Designing a minibinder against a bacterial Nudix hydrolase domain-containing protein

Target sequence, possibly one domain of the full protein: MIPIRCKTVSGVALSTIDGETKLLVMKRVKGGFWCHVAGTVEAGETGWQTIIREFGEETGIRVCELYTAHYLEQFYESASNTVEVVPVFVVYCPPNQVVTLNDEHTEYRWCTLAEAKALVSFPGQQALYDHLWHYFVENSPSALMRVAMTP

Starting minibinder, 64 residues: MKEKLSISEAFDLAQGYYYPSTSPDDDESTKKYMKKIIKLVKENPDVYKFFKDNFPELLEELLQ

Predicted complex (target, then binder):
Amino acid sequence: MIPIRCKTVSGVALSTIDGETKLLVMKRVKGGFWCHVAGTVEAGETGWQTIIREFGEETGIRVCELYTAHYLEQFYESASNTVEVVPVFVVYCPPNQVVTLNDEHTEYRWCTLAEAKALVSFPGQQALYDHLWHYFVENSPSALMRVAMTP
Amino acid sequence: MKEKLSISEAFDLAQGYYYPSTSPDDDESTKKYMKKIIKLVKENPDVYKFFKDNFPELLEELLQ
């Protein structure tokens, strides 16, 4: 039996920065990892409610256009024999989106695909960014991936 | 060969630490990875060097 841990969600924000599409990465205080928005699902929240709250808290971004990425970050950890599974969302932001970090991150960058892949440490992050770029930047996402955020 | 396996285990643990460290509320999982990494670092000079070269902020955090 291999246990699965699925307690967190993550999300990647896209914005046109000075005419070029970029994705948001931040440097996490814990461990100094470059990453994207993520956090634990709280009691009474859905995954998409969680990612909206986390974007507000971590980056000051108010989510207006949200998609499921149709992607799960996945990692088998051999030392503890567990599988981490993280559902992923994509946020489209207005051009030149302003970012205000909370105390969980020390800095941020709007990156090209190549820049983001060079900053992050793990293959799962790089694979996610390739998937996201193909389906949400080089192509338009299916309307079926859009999250209905209305009451 | 033992050295290579220890570095492979260390990288795997760093990746395992990364995912739960996105949440302050998952302290138990974070502590578990911290304990295992600290043990490897103290037992293996090559693992210490691996973390110093590749994850220096994490290493500093663990040795506090």
């Amino acid at each position: 039996m291999i246990p699965i841990r699925c307690k967190t969600v993550s999300g990647v924000a896209l914005s046109t920065i000075d005419g070029e599409t970029k994705l948001l990465v931040m440097k996490r205080v814990k461990g100094g990892f470059w990453c994207h928005v993520a956090g634990t699902v709280e009691a009474g929240e859905t995954g998409w409610q969680t990612i909206i709250r986390e974007f507000g808290e971590e980056t000051g971004i108010r989510v207006c256009e949200l998609y499921t990425a149709h992607y799960l970050e996945q990692f088998y950890e051999s030392a503890s024999n567990t599988v981490e599974v993280v559902p992923v969302f994509v946020v489209y932001c207005p051009p030149n989106q302003v970012v205000t970090l909370n105390d969980e991150h020390t800095e941020y960058r709007w990156c090209t695909l190549a820049e983001a892949k060079a900053l992050v440490s793990f293959p799962g992050q790089q694979a996610l960014y390739d998937h996201l770029w193909h389906y949400f930047v080089e192509n338009s996402p299916s309307a079926l991936m859009r999250v209905a955020m209305t009451p | 060969m033992k050295e290579k396996l220890s570095i492979s285990e260390a990288f795997d643990l760093a990746q395992g630490y990364y995912y739960p460290s996105t949440s302050p509320d998952d302290d138990e999982s974070t502590k578990k990875y911290m304990k295992k990494i600290i043990k490897l670092v103290k037992e293996n000079p090559d693992v210490y060097k691996f973390f110093k070269d590749n994850f220096p902020e994490l290493l500093e955090e663990l040795l506090q």

The site on this Nudix protein combines nonpolar side chains, including F33, C35, F75, V86 and F122, with charged and polar ones. The target's K27, R28 and K30 form a basic stretch, its E73, E77 and E84 place acidic groups on strands, and S78, A79 and S80 lie in one of its loops. The binder meets this surface with its first, second and fourth helices and several loop residues.

All structures and binding effects here are computed predictions, with no experimental measurement behind them. Each candidate is made from, and compared with, the working design, meaning the best so far. A change is dropped unless it is said to be kept.

What does F11M do in the binder's first helix?

Result: It is expected to reduce affinity. Methionine still lies against target F122, as phenylalanine does, while binder Y19 loses contact with target E84. A flexible chain may be a poorer partner than a flat ring for the target's aromatic side chain.

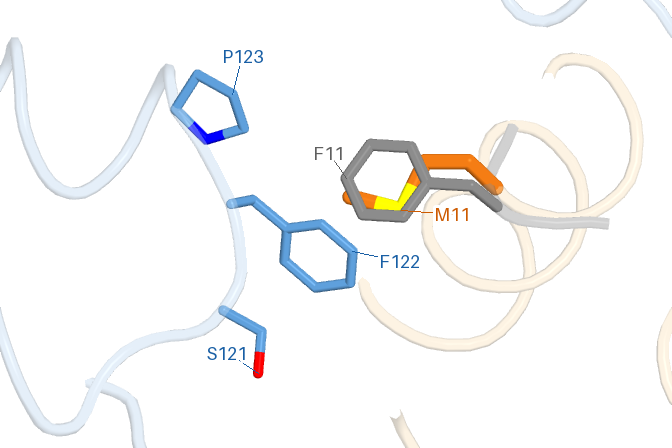
F11M beside target S121, F122 and P123, with the old side chain gray, the new one orange and target residues blue. Dashes in these pictures mark polar contacts in a single prediction; some don't hold up in repeat predictions, and the text doesn't count them.

How does F11L fare at the same position?

Result: Affinity is again expected to fall. Leucine touches target F122 and also P123, but other contacts lapse, including binder Y19 with target E84 and binder T22 with target A38. The methionine and leucine candidates together suggest that being nonpolar is not enough here, and that the ring's shape matters.

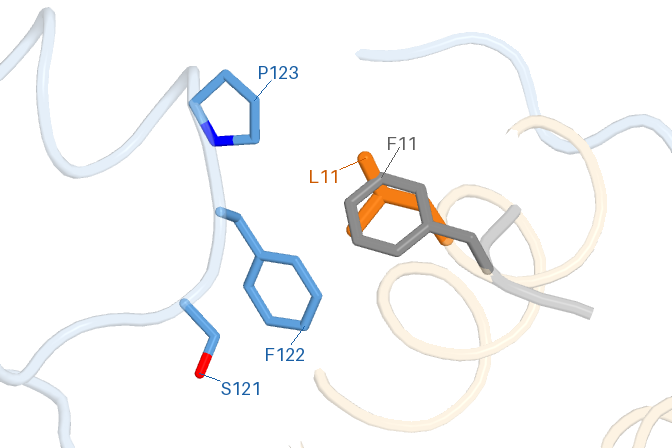
F11L with target S121, F122 and P123.

What happens with Q15E, one turn along the helix?

Result: This change is expected to enhance affinity greatly, and it is kept in the working design. Glutamate rests against target F75 and F122 just as glutamine does, and binder K36 loses a hydrogen bond to the backbone of target A79. These contacts do not explain the gain. Since the two side chains are nearly the same shape, a longer-range effect of the added negative charge is one possibility.

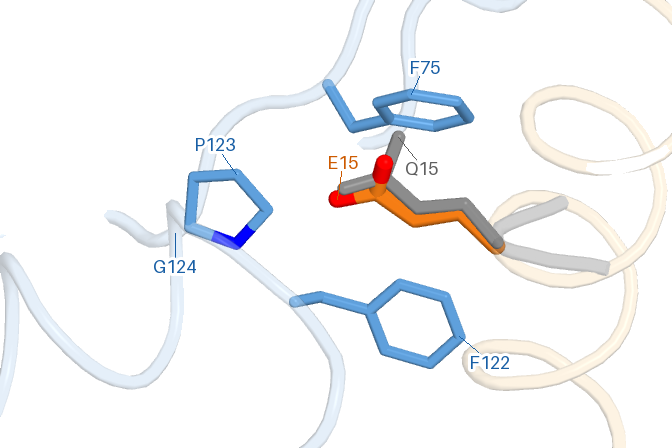
Q15E among target F75, F122, P123 and G124.

What is the effect of T22I, in the loop after the first helix?

Result: A large reduction in affinity is expected. Threonine sits against target A38, whereas isoleucine meets target F75, E77 and E84, and the salt bridge between binder D26 and target K30 disappears. The switch of partners suggests that the larger, wholly nonpolar side chain shifts how the binder sits.

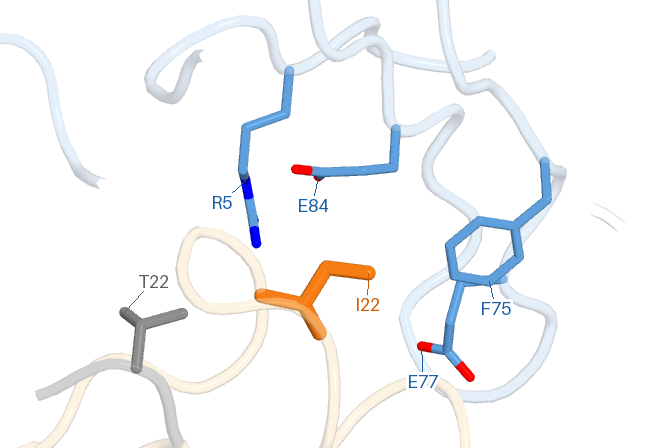
T22I near target R5, F75, E77 and E84, with the old binder overlaid on the new pose.

How does K36R, in the second helix, compare?

Result: It is expected to reduce affinity. Lysine hydrogen-bonds to target S80, while arginine contacts target A79 and bonds to its backbone. Binder D26 also loses its salt bridge to target K30. The charge is conserved, so the difference may come from arginine's reach and bonding geometry.

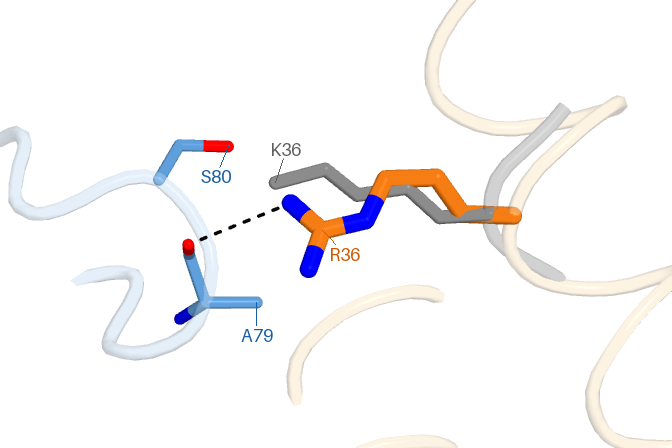
K36R beside target A79 and S80.

What follows from E9D in the first helix?

Result: Predicted affinity is essentially unchanged, and the working design retains E9. Glutamate only grazes target A79, and the shorter aspartate has no lasting contact with the target. With the charge preserved and so little contact at stake, there is probably little to gain or lose.

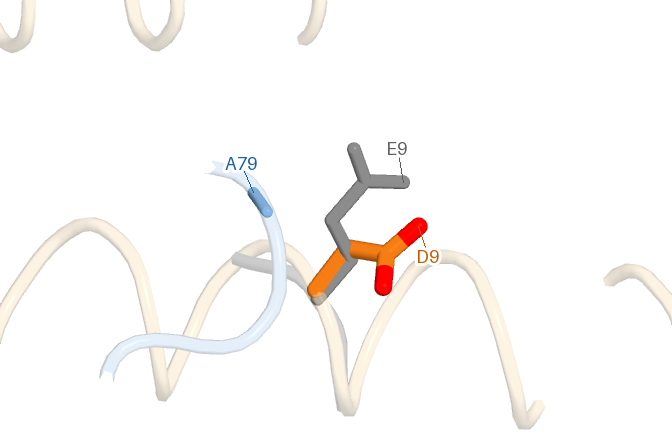
E9D with target A79.

What does Y18H do, also in the first helix?

Result: Affinity is expected to drop sharply. Tyrosine nestles among target R28, F33, C35, F122 and Q125, hydrogen-bonding to Q125 and, through its backbone, to R28. Histidine adds a side-chain bond to R28 but no longer reaches Q125, and binder S21 loses its own bond to R28. The smaller, more polar ring probably fills this pocket less well.

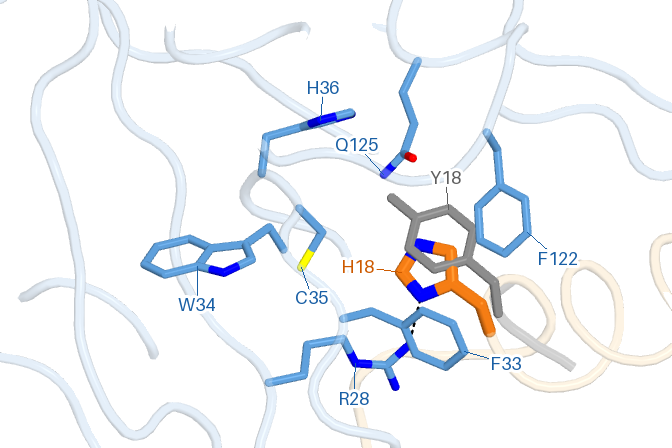
Y18H among target R28, F33, C35, F122 and Q125.

How does E61R fare in the fourth helix?

Result: This candidate is expected to reduce affinity greatly. Glutamate hydrogen-bonds to the backbone of target G31, whereas arginine merely brushes target K30, and binder D26 loses its salt bridge to that lysine. Arginine's side chain cannot replace glutamate as a hydrogen-bond acceptor, and its positive charge is probably unwelcome beside the target's basic stretch.

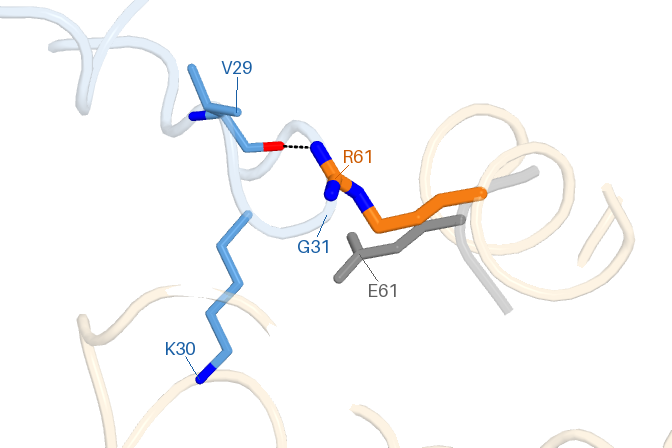
E61R beside target V29, K30 and G31.

What happens with L13H in the first helix?

Result: Much lower affinity is expected. Leucine makes only glancing contact with target E77 and A79, and histidine gains a hydrogen bond to E77. However, binder F11 parts from target P123, and binder D26 no longer pairs with target K30. The new bond may not repay these losses, and histidine's weaker tendency to form helices could add to the cost.

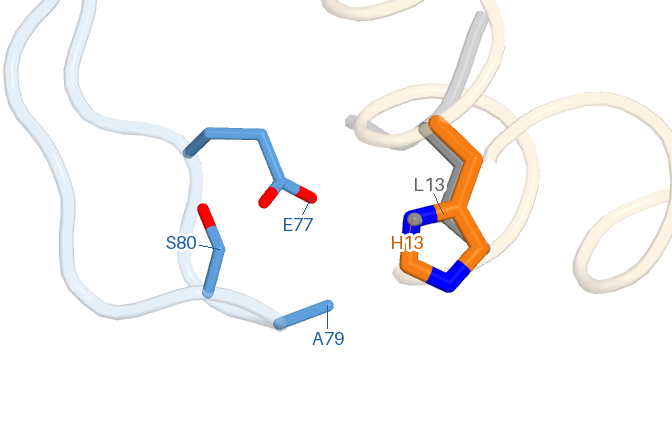
L13H near target E77, A79 and S80.

What is the effect of S21V, in the loop after the first helix?

Result: It is expected to reduce affinity substantially. Serine hydrogen-bonds to target R28 and lies against target K30. Valine has only faint contact with R28, and the salt bridge from binder D26 to target K30 goes too. A small hydroxyl-bearing residue seems to suit this basic patch better than a branched hydrocarbon.

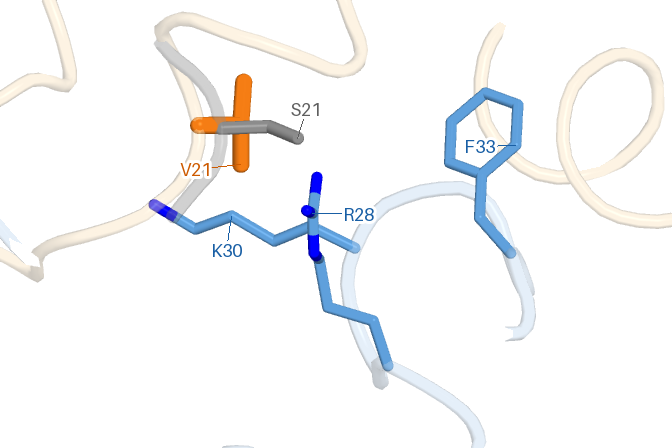
S21V with target R28, K30 and F33.

How does F55Y, in the loop before the fourth helix, compare?

Result: Predicted affinity falls steeply. Both rings contact target F33 and F122, but tyrosine loses target S121. Binder S21 and D26 also lose their polar links to target R28 and K30, respectively. The added hydroxyl may be hard to accommodate against this largely nonpolar patch.

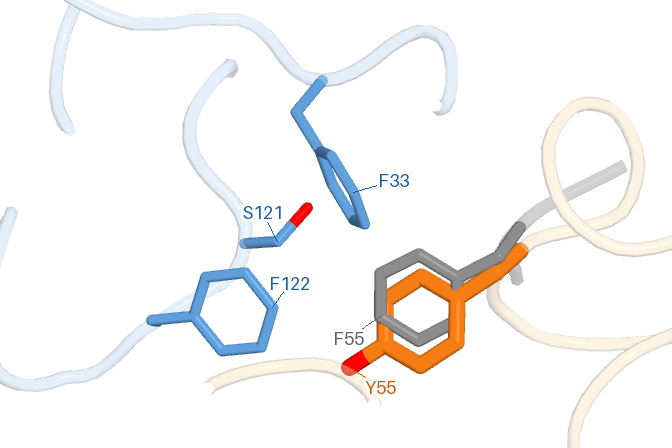
F55Y beside target F33, S121 and F122.

What does Y18F do in the first helix?

Result: A reduction in affinity is expected. Phenylalanine preserves the ring's contacts and the backbone bond to target R28, but it has no hydroxyl to bond with target Q125. Binder Y19 also loses contact with target E73. The loss is milder than with histidine, suggesting that the six-membered ring and the hydroxyl each contribute.

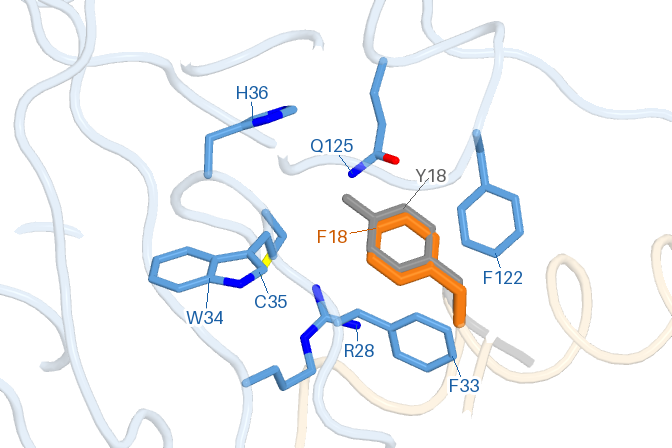
Y18F among target R28, F33, C35, F122 and Q125.

What happens next door with Y17S?

Result: The change is expected to reduce affinity greatly. Tyrosine lies against target F33, and serine would offer that ring far less surface. This is only a possible explanation, because the modelled complex is too uncertain for its new contacts to be read.

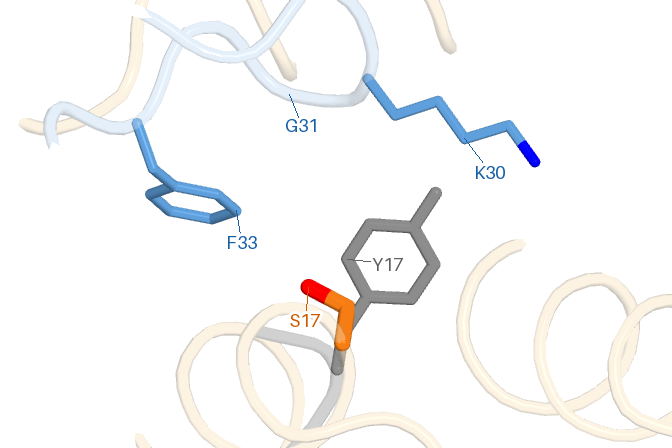
Y17S near target K30, G31 and F33.

How does D12N fare in the first helix?

Result: It is expected to enhance affinity and is kept, making the working design Q15E+D12N. Aspartate hydrogen-bonds to target S78 but holds a negative charge close to target E77. Asparagine retains the S78 bond, adds one to that residue's backbone, and both touches and hydrogen-bonds to E77. The likely benefit is that a neutral amide of similar size replaces repulsion with a hydrogen-bond donor.

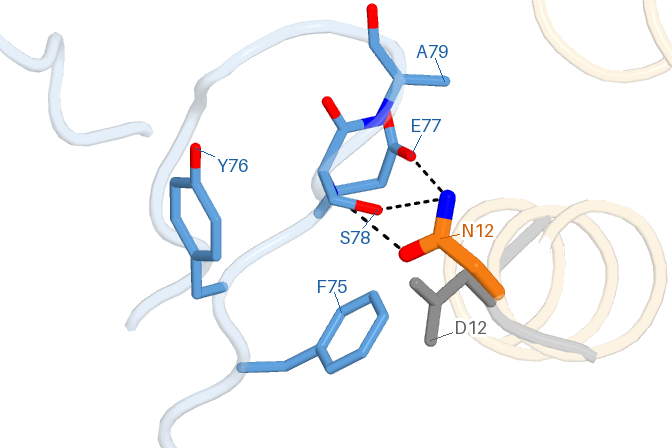
D12N beside target F75, Y76, E77, S78 and A79.

What does Y18F do now that the binder carries N12?

Result: As before, lower affinity is expected. The ring keeps its neighbors and loses the hydrogen bond to target Q125. This time binder A14 also parts from target F122, and binder P24 from target E104. The missing Q125 bond is common to both backgrounds, which strengthens the case for the hydroxyl.

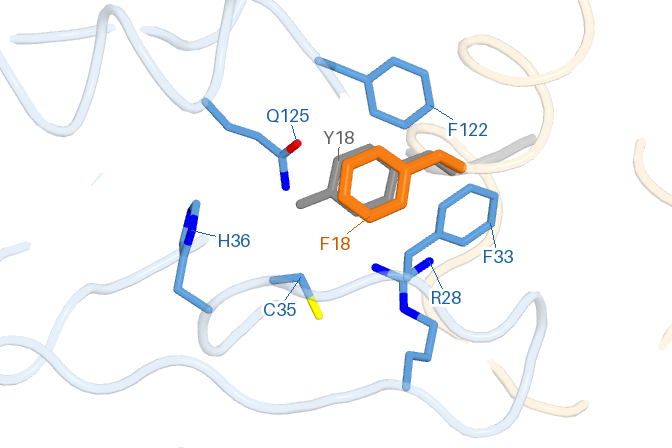
Y18F with target R28, F33, C35, H36, F122 and Q125.

What follows from S23R, in the loop after the first helix?

Result: This candidate is expected to reduce affinity. Serine scarcely meets target K30, while arginine bonds to it through the binder backbone and forms a salt bridge with target E84. It also brings positive charge near target R5, and binder A14, Y19 and P24 lose contact with target F122, E73 and E104, respectively. Repulsion and lost packing may outweigh the new bonds.

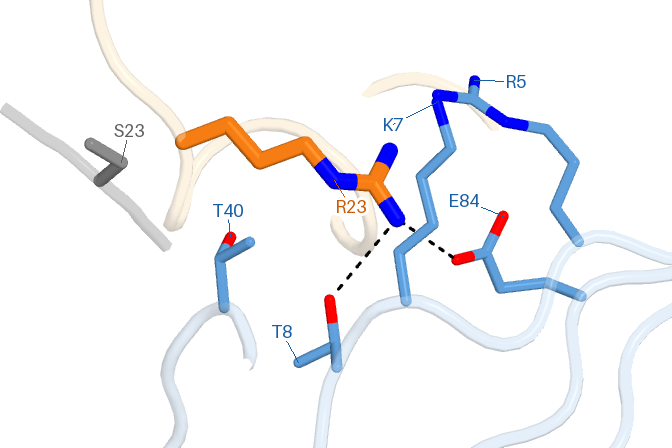
S23R near target R5, K7, T8, T40 and E84.

How does T22I compare on the Q15E+D12N background?

Result: Affinity is once more expected to fall sharply. Position 22 leaves target A38 for target E77 and E84, and binder N12 loses its hydrogen bonds to target E77 and the backbone of target S78. Isoleucine changes partners in both backgrounds, so it probably fits threonine's place poorly.

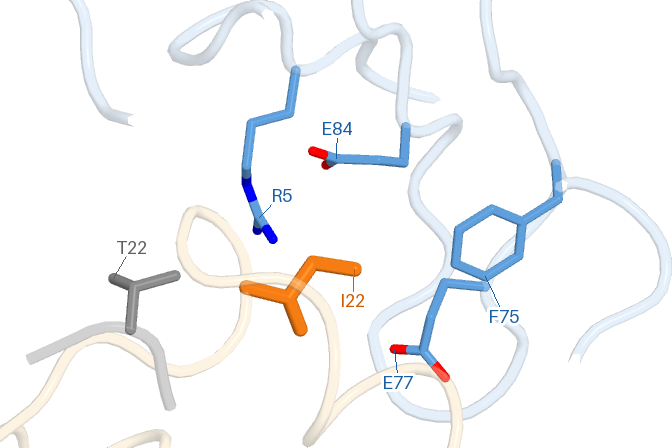
T22I with target R5, F75, E77 and E84, the old binder superimposed on the new pose.

What does T22K do at that position?

Result: It is expected to reduce affinity, though less than isoleucine does. Lysine keeps the contact with target A38, reaches target R28 and forms a salt bridge with target E73. Meanwhile, binder A14, D26 and K36 lose their links to target F122, K30 and S80, respectively. Making room for the longer side chain may cost more than its salt bridge returns.

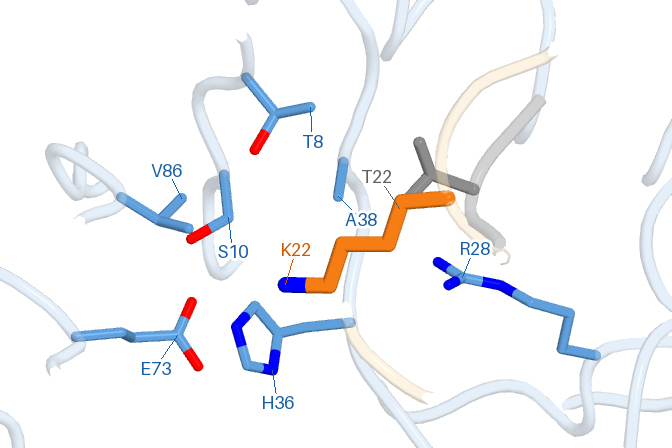
T22K among target R28, H36, A38, E73 and V86.

What is the effect of Y18W in the first helix?

Result: A large loss of affinity is expected. The prediction gives no reliable placement for this candidate, so its contacts cannot be compared. Tryptophan is bulkier than tyrosine and lacks the hydroxyl that bonds to target Q125, and either difference could matter.

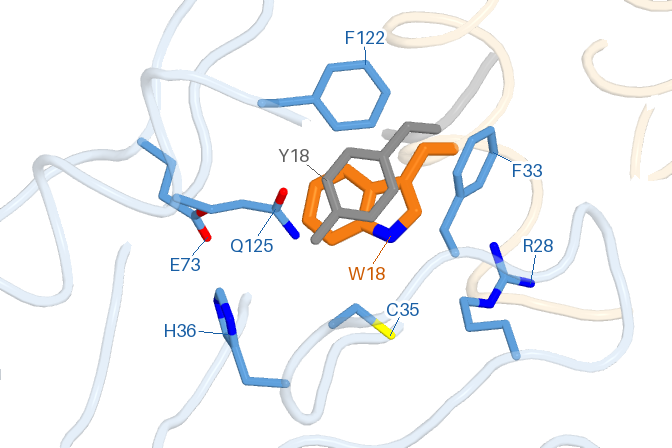
Y18W with target R28, F33, C35, E73, F122 and Q125.

The best design overall is Q15E+D12N. Its interface is modelled with confidence, and its predicted affinity is far higher than that of the starting design.

Final sequence: MKEKLSISEAFNLAEGYYYPSTSPDDDESTKKYMKKIIKLVKENPDVYKFFKDNFPELLEELLQ

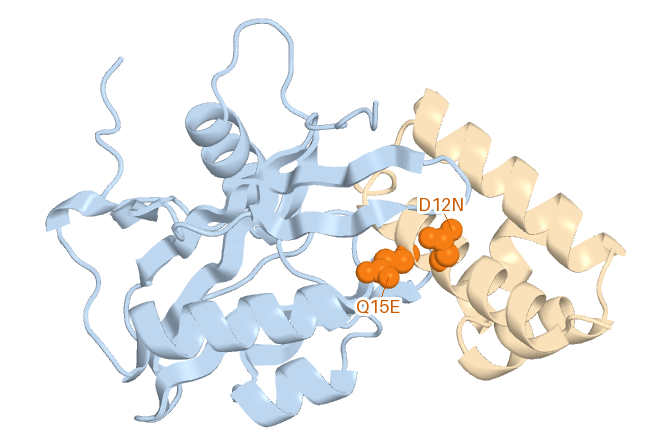
The final complex, with the target pale blue, the binder pale orange and the side chains that differ from the start as orange spheres.

Against this target, the predictions favor a first helix that presents aromatic rings of particular shapes. Binder Y18 is central, with its ring among target F33, C35 and F122 and its hydroxyl bonded to target Q125; histidine, phenylalanine and tryptophan all fall short there. Binder F11 is favored against target F122, binder Y17 against target F33, and the binder's loop residue F55, without an added hydroxyl, against both. Binder Y19 also contacts target E73, F75, E84 and V86, although no candidate tests it.

The favored polar groups depend on their surroundings. The binder does best with glutamate at 15, for reasons the contacts leave open, and with a neutral amide at 12 beside target E77 and S78. Along the target's basic stretch, the predictions favor serine at binder position 21 and glutamate at 61. The salt bridge from binder D26 to target K30 disappears in many poorer candidates, though its own contribution is never isolated. Leucine is preferred to histidine at binder position 13 and lysine to arginine at 36, while position 9 accepts either acidic residue.

The predictions argue against enlarging the small binder residues S21, T22 and S23, and against placing like charges near target E77, K30 or R5. They also discourage adding a hydrogen bond or salt bridge at the expense of contacts elsewhere in the interface.